Worked Problems in Binder Design: An Antibody Fv Against a DUF1311 Protein

The target is a DUF1311 domain-containing protein from Erythrobacteraceae, and the sequence shown may be one domain of it. The binder is an antibody Fv, made of a VH and a VL chain. Every structure and outcome below is computed by a prediction model, and none has been tested in the laboratory.

Target sequence: MTILTSSLLMIAAAGSPSAACADPTTQADMNRCAGLDYEAADAELNRQWRITNDYMKAADASSRGMRGRTYAAVLLDAQRAWLKYRDTHCVSAGYQARGGSMQPMLVSMCRTRLTQERIEQLKQLTREGG

Starting binder, VH then VL: VH: QVQLQQSGPGLVKPSGTLSLTCAVSGASIGYYDILSWVRQSPGRGLEWIGGILQGQYTGYSPSLKSRVTMSVDQPKNQFSLHLTSVTAADTAVYYCARTSMSLSYWGQGTLVTVSS VL: DIQLTQSPSSLSVSVGDRVTITCRASQALKNDLAWYQQKPGKAPKLLLYAISNLASGVPSRFSGSGSGTDFTLTISSLQPEDFATYYCQHFNIFPFFGGGTKVEIK

The predicted pose of the binder on its target:
């Protein structure tokens, strides 16, 4: 949830979604809060994916005379490759604390960062239409 | 080979600010590096001061939280400690460290004396 | 916060002795327990990580065991270079140390 990630980072006094994530004091809370950050980033990715994918389908409709792979097909191939990379690479990031209490936090942090970077890349692809 | 080199003054006046810098060589400070400051008072054990999980989190020991800040200077490949309002109780050897579960690199240590 | 209590606080031993140092945590740990060795005037050196794994370059006479709240460092046959202070540490984002155990010559 994009809204929740902004609120959590501010350490807000009133209205914080969860007191445990405003000022986490245990590794278990840190792990859970990192997982929530990932869930929010993933939800934002899904929203941006629909925008970028629809943009490419519109580009396909206006380029029916062009030969080769469509804009939407190329985008989908890239997204599938990126998803596999994210999920496999972040296992390696977690192995910096393999078997330890920090491992789930490191996996979630990696997935969040890669997901946020991908969101920006997808946004960039819709800016070329201007 | 990774090395940590500390710098900063070894004498600080009471109520002043203790400031130390740790320069990392042999590797860049990475996205998931755990960077720490630890101190050891004369004849005493190791006391964790605070840590940075690079790019994500900075945490401090509860007993020092109100007086301590840490920072990373990524372009210089350095990280720093600032401890304000020092007293004689803050006299200690200060260490910087860069750690993972299986690897641990430490600076040479800096004796900081708080004295008039 | 997880507190670590080491015992004994000091040992007086001879070369060749078997040395056992214990570390008790206030809460159950996963495999997050590390051991450090520190000699006077020097920075701590990682000895064991994840309870029982030797850090690079650490001789096999050092071993670690334990689970839950109770952990042990063992030196099977003490060598002259092993006279030092030993610390357990809970490795996570809040990596507090135990109080230390000084191993000194008898």
């Amino acid at each position: 949830m994009t809204i929740l990630t902004s609120s959590l980072l501010m350490i807000a006094a009133a209205g914080s979604p969860s007191a445990a994530c405003a000022d986490p004091t245990t590794q278990a809370d840190m792990n859970r809060c990192a997982g929530l950050d990932y869930e929010a980033a993933d939800a934002e990715l899904n929203r941006q994916w629909r925008i970028t994918n629809d943009y490419m389908k519109a580009a396909d409709a206006s380029s029916r005379g062009m030969r080769g792979r469509t804009y939407a097909a190329v985008l989908l191939d890239a997204q599938r490759a990126w998803l596999k990379y994210r999920d496999t690479h972040c296992v390696s990031a977690g192995y910096q604390a393999r078997g330890g209490s920090m491992q789930p936090m490191l996996v979630s942090m990696c997935r969040t960062r890669l997901t946020q970077e991908r969101i920006e890349q997808l946004k960039q692809l819709t800016r070329e239409g201007g | 080979q990774v090395q940590l080199q500390q710098s900063g003054p070894g004498l600080v006046k009471p109520s002043g600010t203790l400031s130390l810098t740790c320069a990392v060589s042999g590797a860049s400070i990475g996205y998931y590096d755990i960077l720490s400051w630890v101190r050891q008072s004369p004849g005493r054990g190791l006391e964790w001061i605070g840590g940075i999980l690079q790019g994500q989190y900075t945490g401090y020991s509860p007993s020092l939280k109100s007086r301590v800040t840490m920072s990373v200077d990524q372009p210089k490949n350095q990280f720093s400690l600032h401890l304000t309002s020092v007293t004689a109780a803050d006299t200690a050897v200060y260490y910087c460290a860069r750690t993972s579960m299986s690897l641990s690199y430490w600076g040479q240590g800096t004796l900081v004396t708080v004295s008039s | 916060d997880i507190q670590l209590t080491q015992s004994p606080s000091s040992l007086s031993v001879s070369v060749g002795d078997r040395v056992t140092i214990t570390c008790r945590a206030s809460q159950a740990l996963k495999n997050d327990l590390a051991w450090y060795q520190q000699k006077p005037g020097k920075a701590p050196k990682l000895l064991l990580y994840a309870i029982s794994n030797l850090a690079s370059g650490v001789p096999s006479r050092f071993s670690g065991s334990g689970s839950g709240t109770d952990f042990t460092l063992t030196i099977s046959s003490l060598q002259p270079e092993d006279f030092a202070t030993y610390y357990c540490q809970h490795f996570n984002i809040f990596p507090f140390f135990g109080g230390g155990t000084k191993v000194e010559i008898k």

Numbering runs sequentially along each chain. The site on the target combines helices with two loops. The helices offer methionines (M30, M102, M105, M109) and two charged residues, D37 and R113. One loop runs from D23 to T26, the other from A97 to S101. In the starting model, VH lies mostly over the helices, while VL reaches both loops. Each candidate below is the current parent plus one or two edits, and it replaces the parent only if it is predicted to bind better.

1. If we make the edit M101Q in CDR-H3 of VH, do we lose affinity?
Result: No, the model expects us to gain it, and Q101 joins the parent. M101 packs against target A97. Q101 keeps that contact, and its side chain adds a hydrogen bond to the backbone of target R98. The likely reason is polarity: an amide can hydrogen-bond to exposed backbone, and a methionine side chain is poorly suited to that.

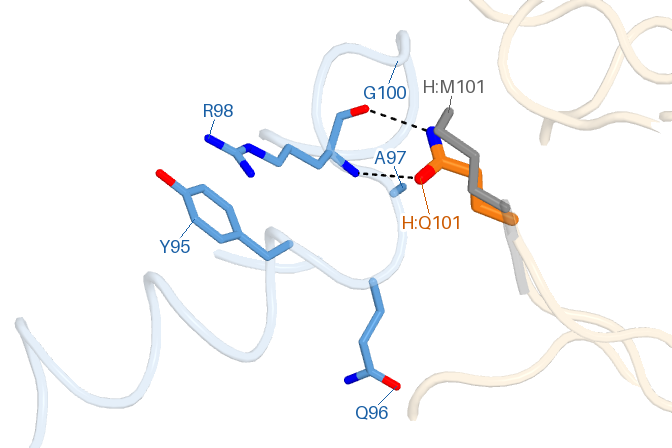
VH M101Q beside target residues A97 and R98, with the old side chain in gray, the new one in orange and the target in blue. Throughout, dashed lines are the polar contacts of just the one model drawn; the text counts only contacts that most of the models share.

2. Does pairing Y32F in CDR-H1 of VH with F91L in CDR-L3 of VL strengthen how the binder holds onto the target?
Result: No, binding is predicted to get weaker, and the parent stands. F32 still packs on target A93, Q96 and C110, and also reaches L106. On the other chain, F91 packs on target M102, whereas L91 makes only faint contact there. The visible loss is therefore on the VL side, perhaps because leucine lacks the aromatic ring, but the paired test cannot assign the blame.

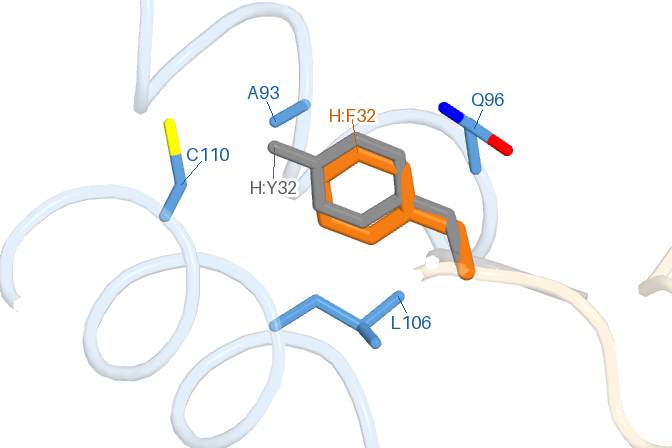
VH Y32F, drawn with target residues A93, Q96, L106 and C110.

3. Would it be possible for you to tell me how binding shifts, if at all, with the variant carrying Y31F in CDR-H1 of VH and F94I in CDR-L3 of VL?
Result: It is not predicted to shift noticeably, and the parent is unchanged. F31 packs on target R113 just as Y31 does, so the tyrosine hydroxyl seems to matter little. I94 keeps F94's contacts with T25 and M30 but gives up T26. Two contacts elsewhere also go, VH Y57 with M105 and VL N92 with M102, without a visible penalty overall.

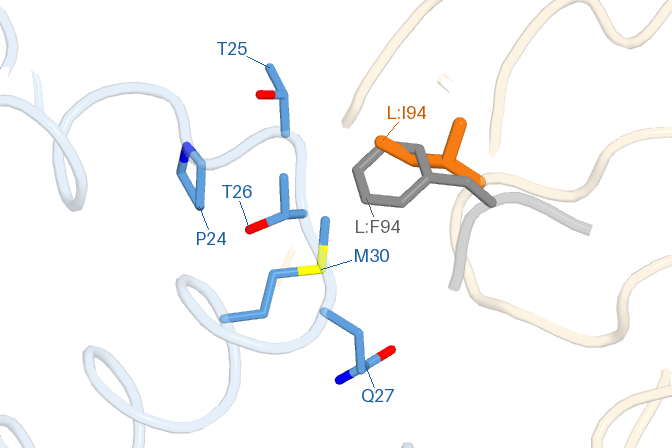
VL F94I, drawn with target residues T25, T26 and M30.

4. Say what Q101I in CDR-H3 of VH, together with N31K in CDR-L1 of VL, does to the interaction with the target.
Result: It is predicted to loosen the interaction severely, so neither edit is kept. I101 still packs on target A97 but loses the hydrogen bond to the backbone of R98, as expected of a purely hydrocarbon side chain. N31 hydrogen-bonds through its side chain to the backbones of R98 and G100 and packs on G99; K31 retains only a slight touch on G99. Both edits cost contacts, and their shares cannot be separated.

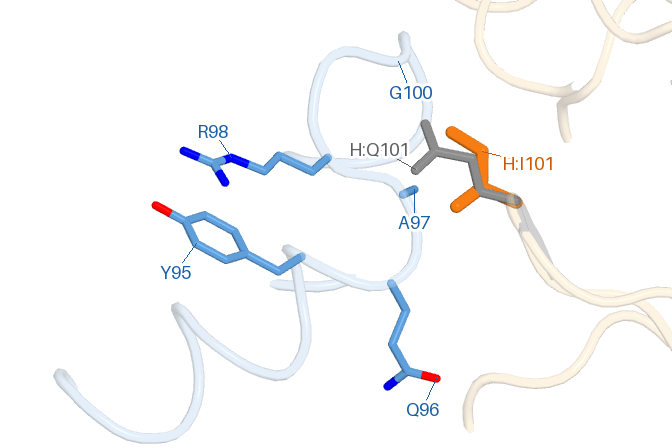
VH Q101I, drawn with target residues A97 and R98.

5. If we make the edit Q101Y in CDR-H3 of VH, do we lose affinity?
Result: Yes, predicted affinity falls, and Q101 stays in the parent. Y101 packs on target A97 and gains G100, yet the hydrogen bond to the R98 backbone disappears. VL N31 also loses its hydrogen bonds to the backbones of R98 and G100. A plausible reading is that the bulkier aromatic side chain disturbs this small loop, so the added packing does not pay for the lost polar contacts.

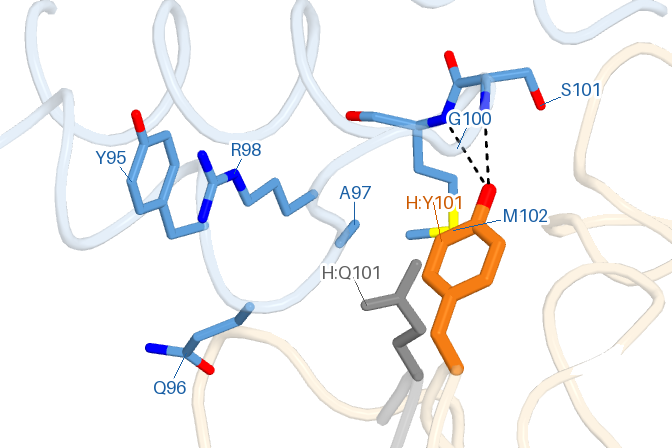
VH Q101Y, drawn with target residues A97, R98 and G100.

6. Does combining S100G in CDR-H3 of VH with N31K in CDR-L1 of VL strengthen how the binder holds onto the target?
Result: No, binding is predicted to weaken, and the parent stands. S100 has no steady target contact, and G100 manages only a weak one with target Q96. K31 again lacks N31's hydrogen bonds to the R98 and G100 backbones. New packing by VH Y32 on M109 and VH L53 on L106 does not rescue the candidate. The lost hydrogen bonds are the likelier cause, though the edits were not tested apart here.

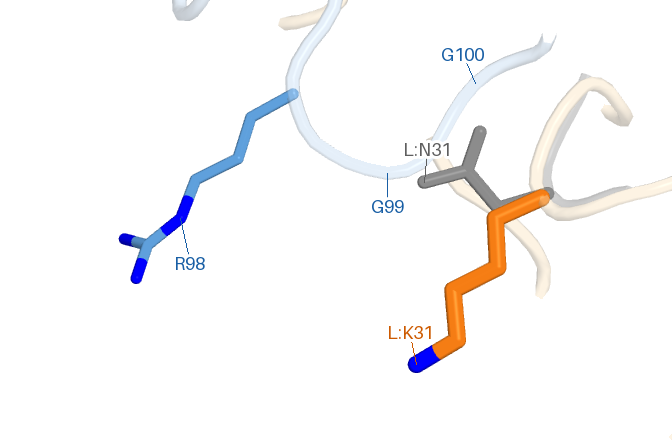
VL N31K, drawn with target residues R98, G99 and G100.

7. Would it be possible for you to tell me how binding shifts, if at all, with the N31H variant, edited in CDR-L1 of VL?
Result: It is predicted to shift sharply downward, and N31 is retained. This edit stands alone, so the effect belongs to it. H31 loses both hydrogen bonds to the target backbone and keeps little of the contact with G99. Histidine is polar too, so its larger ring may simply fit less well than the compact amide. Contacts gained by VH, including a backbone-to-backbone hydrogen bond between Q101 and target Q96, do not compensate.

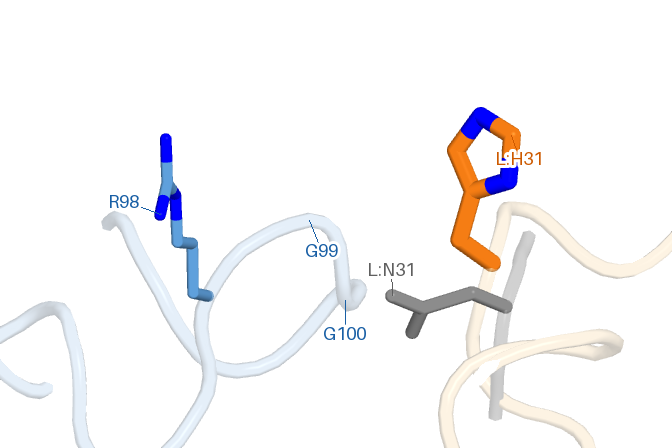
VL N31H, drawn with target residues R98, G99 and G100.

8. Say what D32F in CDR-L1 of VL does to the interaction with the target.
Result: It is predicted to loosen it severely, and the parent keeps D32. In the parent, D32 packs on target G100 and S101, and its side chain hydrogen-bonds to both the side chain and the backbone of S101. With F32 the model no longer settles on a trustworthy binding arrangement, so there are no new contacts to read. Phenylalanine's side chain cannot replace those hydrogen bonds, which probably explains much of the loss.

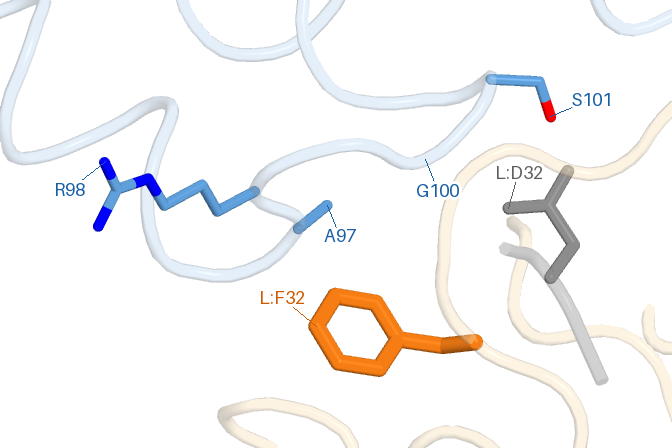
VL D32F, drawn with target residues G100 and S101.

9. If we make the edit Q101L in CDR-H3 of VH, do we lose affinity?
Result: Yes, predicted affinity drops, and Q101 remains. L101 packs on target A97 and R98, and its backbone hydrogen-bonds to the backbone of Q96. What it lacks is Q101's side-chain hydrogen bond to the R98 backbone, which a nonpolar leucine cannot make. VL F91 also loses its packing on M102.

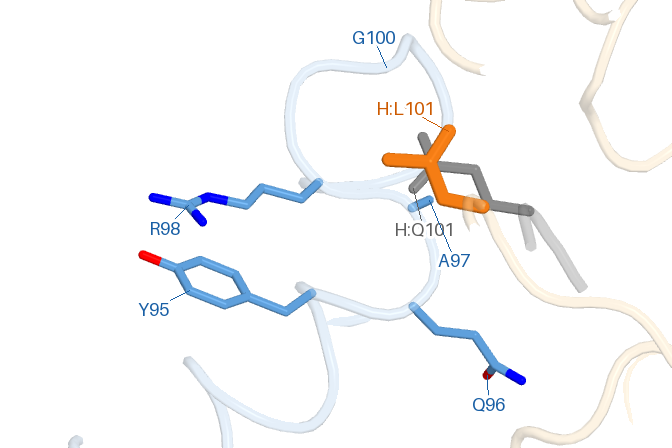
VH Q101L, drawn with target residues Q96, A97 and R98.

10. Does D32S in CDR-L1 of VL strengthen how the binder holds onto the target?
Result: No, binding is predicted to become far weaker, and D32 stays. Once more the model gives no dependable placement, so D32's contacts with G100 and S101 have no readable replacement. Serine can hydrogen-bond, but it is smaller than aspartate and carries no charge. Polarity alone therefore appears insufficient here.

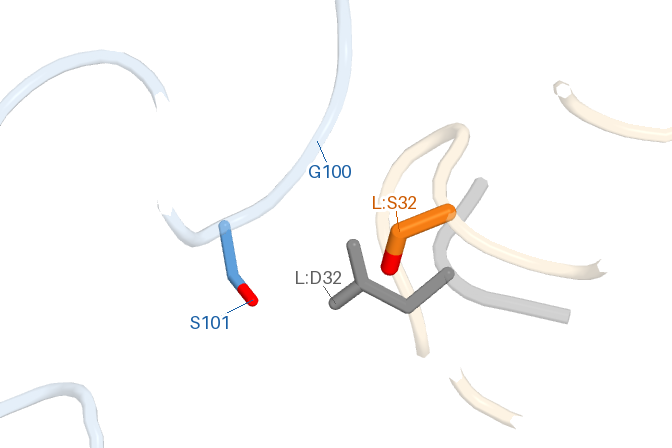
VL D32S, drawn with target residues G100 and S101.

11. Would it be possible for you to tell me how binding shifts, if at all, with the variant carrying N92T and I93L, neighbors in CDR-L3 of VL?
Result: It is predicted to shift upward, and both edits enter the parent. T92 keeps N92's packing on target Q27 but drops M102. L93 retains I93's packing on M30 and the hydrogen bond from its backbone to Q27. Elsewhere, VH Y57 gains a hydrogen bond to D37 and VL F94 gains packing on Q27, while VH Q56, VL D32 and VL F91 each lose a packing contact. The direct contacts do not clearly explain the gain, and the edits share the credit.

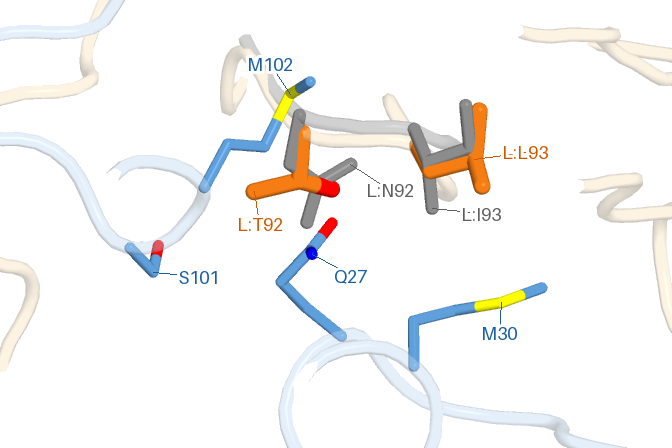
VL N92T and I93L, drawn with target residues Q27, M30 and M102.

12. Say what D32I in CDR-L1 and F94W in CDR-L3, both in VL, do to the interaction with the target.
Result: They are predicted to loosen it drastically, and the parent is unchanged. D32 hydrogen-bonds to S101, and F94 packs on T25, T26, Q27 and M30. The model offers no reliable pose for the candidate, so neither new side chain can be judged by its contacts. Isoleucine cannot supply D32's hydrogen bonds, a likely contributor, but the effect of F94W remains unknown.

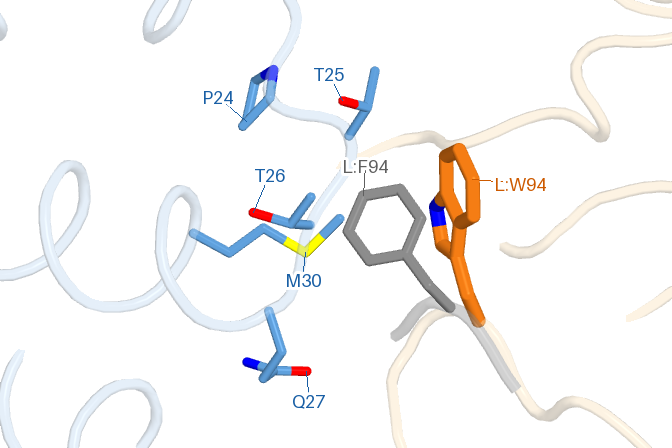
VL F94W, drawn with target residues T25, T26, Q27 and M30.

13. If we make the edits D32T in CDR-L1 and F94H in CDR-L3, both in VL, do we lose affinity?
Result: Yes, a large loss is predicted, and neither edit is carried forward. Here too the predicted pose is unreliable. Threonine is polar but lacks aspartate's charge, which may be why it fails to stand in at position 32. Because F94H came along, its own effect cannot be separated.

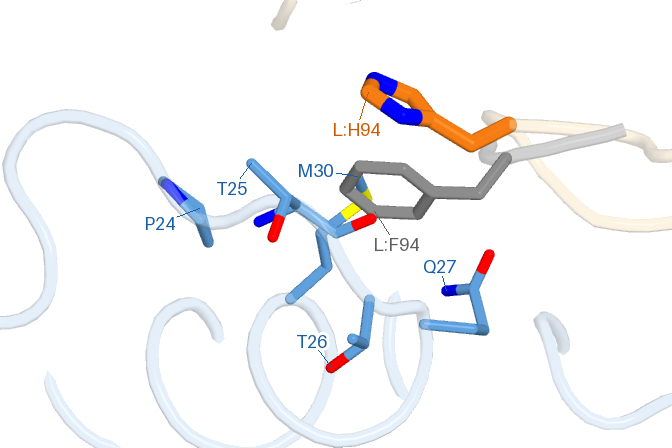
VL F94H, drawn with target residues T25, T26, Q27 and M30.

14. Does changing CDR-H1 of VH with Y32I and I34T strengthen how the binder holds onto the target?
Result: No, binding is predicted to weaken, and the parent stands. Y32 packs on target A93, Q96 and L106, but I32 keeps only Q96. I34 packs on M102, while T34 scarcely reaches it. Threonine is smaller and more polar than isoleucine, so it probably suits a methionine less well. VL F91 regains M102 without making up the difference, and the two edits remain unseparated.

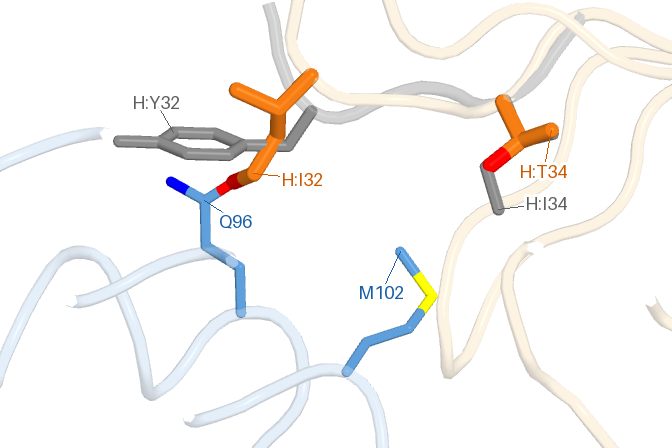
VH Y32I and I34T, with the old binder laid onto the new pose, beside target residues Q96 and M102.

15. Would it be possible for you to tell me how binding shifts, if at all, with the Q54D variant, edited in CDR-H2 of VH?
Result: It is predicted to shift upward, and D54 joins the parent. Q54 only grazes target M109. D54 packs on M109 and forms a salt bridge with R113. Opposite charges offer a simple explanation: aspartate is negative, arginine positive. Packing also returns between VH L53 and M105, VL D32 and S101, and VL F91 and M102, while VL K30 loses G100.

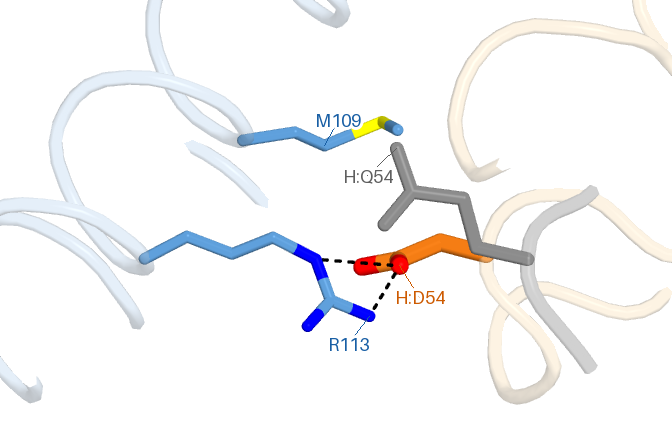
VH Q54D, drawn with target residues M109 and R113.

16. Say what P95T in CDR-L3 of VL does to the interaction with the target.
Result: Nothing notable; the interaction is predicted to hold, and P95 stays in the parent. Neither P95 nor T95 has a steady contact with the target. That fits the flat outcome.

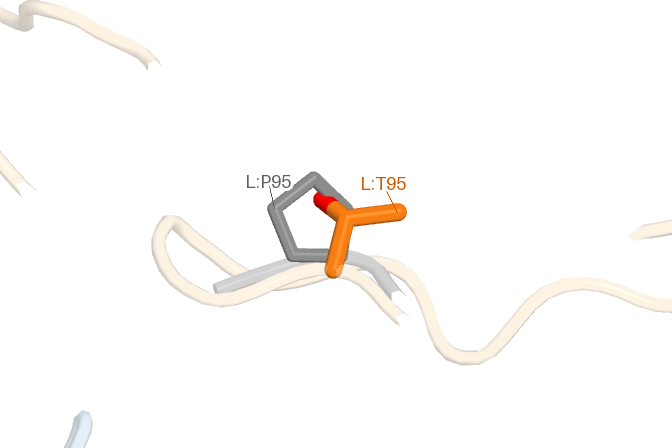
VL P95T, with no target residue close enough to be drawn.

17. If we make the edit Q56K in CDR-H2 of VH, do we lose affinity?
Result: No, affinity is predicted to be about the same, so the parent keeps Q56. Q56 barely meets target D37, whereas K56 forms a salt bridge with it. VL K30 also gains packing on G100, but VL F91 loses M102. The contacts do not settle why the new charge pair brings no predicted benefit.

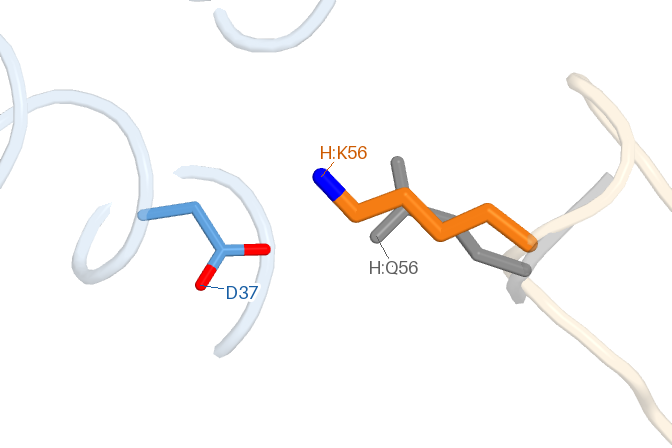
VH Q56K, drawn with target residue D37.

The best design overall is the parent that emerged from candidate 15. It carries Q54D and M101Q in VH, and N92T and I93L in VL, and it is predicted to bind far better than the starting binder.

Final binder, VH then VL: VH: QVQLQQSGPGLVKPSGTLSLTCAVSGASIGYYDILSWVRQSPGRGLEWIGGILDGQYTGYSPSLKSRVTMSVDQPKNQFSLHLTSVTAADTAVYYCARTSQSLSYWGQGTLVTVSS VL: DIQLTQSPSSLSVSVGDRVTITCRASQALKNDLAWYQQKPGKAPKLLLYAISNLASGVPSRFSGSGSGTDFTLTISSLQPEDFATYYCQHFTLFPFFGGGTKVEIK

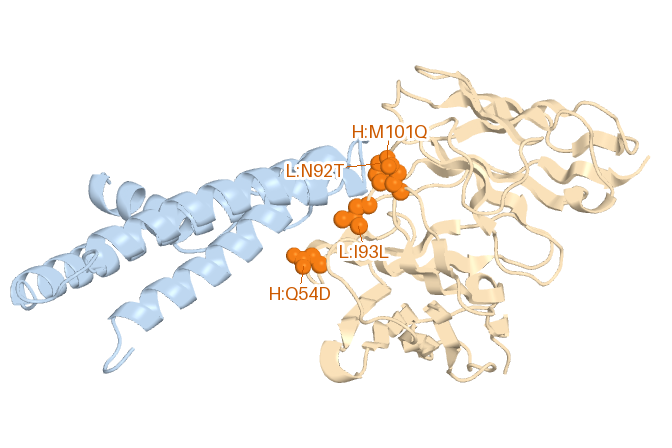
The whole final complex, with the target in pale blue, the binder in pale orange and the side chains that differ from the start as orange spheres.

What this target wants from a binder

The predictions favor a compact, polar grip on the target's A97 to S101 loop. At VL 32, aspartate is the clearest requirement: F and S each fail badly alone, and I and T fail in company. At VL 31, asparagine is favored for its side-chain hydrogen bonds to the backbone; H fails alone, and K appears only in losing pairs. At VH 101, glutamine does better than M, Y or L, and I loses alongside N31K. Packing on A97 is not enough there; the hydrogen bond to the R98 backbone sets glutamine apart.

Over the helices, the predictions favor D at VH 54, opposite R113. Charge is not a general remedy, since K at VH 56 pairs with D37 without predicted gain. Nonpolar and aromatic side chains suit the methionine-rich surface: Y32 and I34 in VH and F91 in VL are worth keeping, though their replacements were tested only in pairs.

At the Q27 and M30 edge, T92 with L93 in VL is favored as a pair. F94 in VL packs well there, but I94 looks tolerable, and W and H remain unresolved. VL P95 makes no steady contact and tolerates T. The main things to avoid are bulk at VL 31, loss of the acid at VL 32, and trading VH Q101's hydrogen bond for more packing.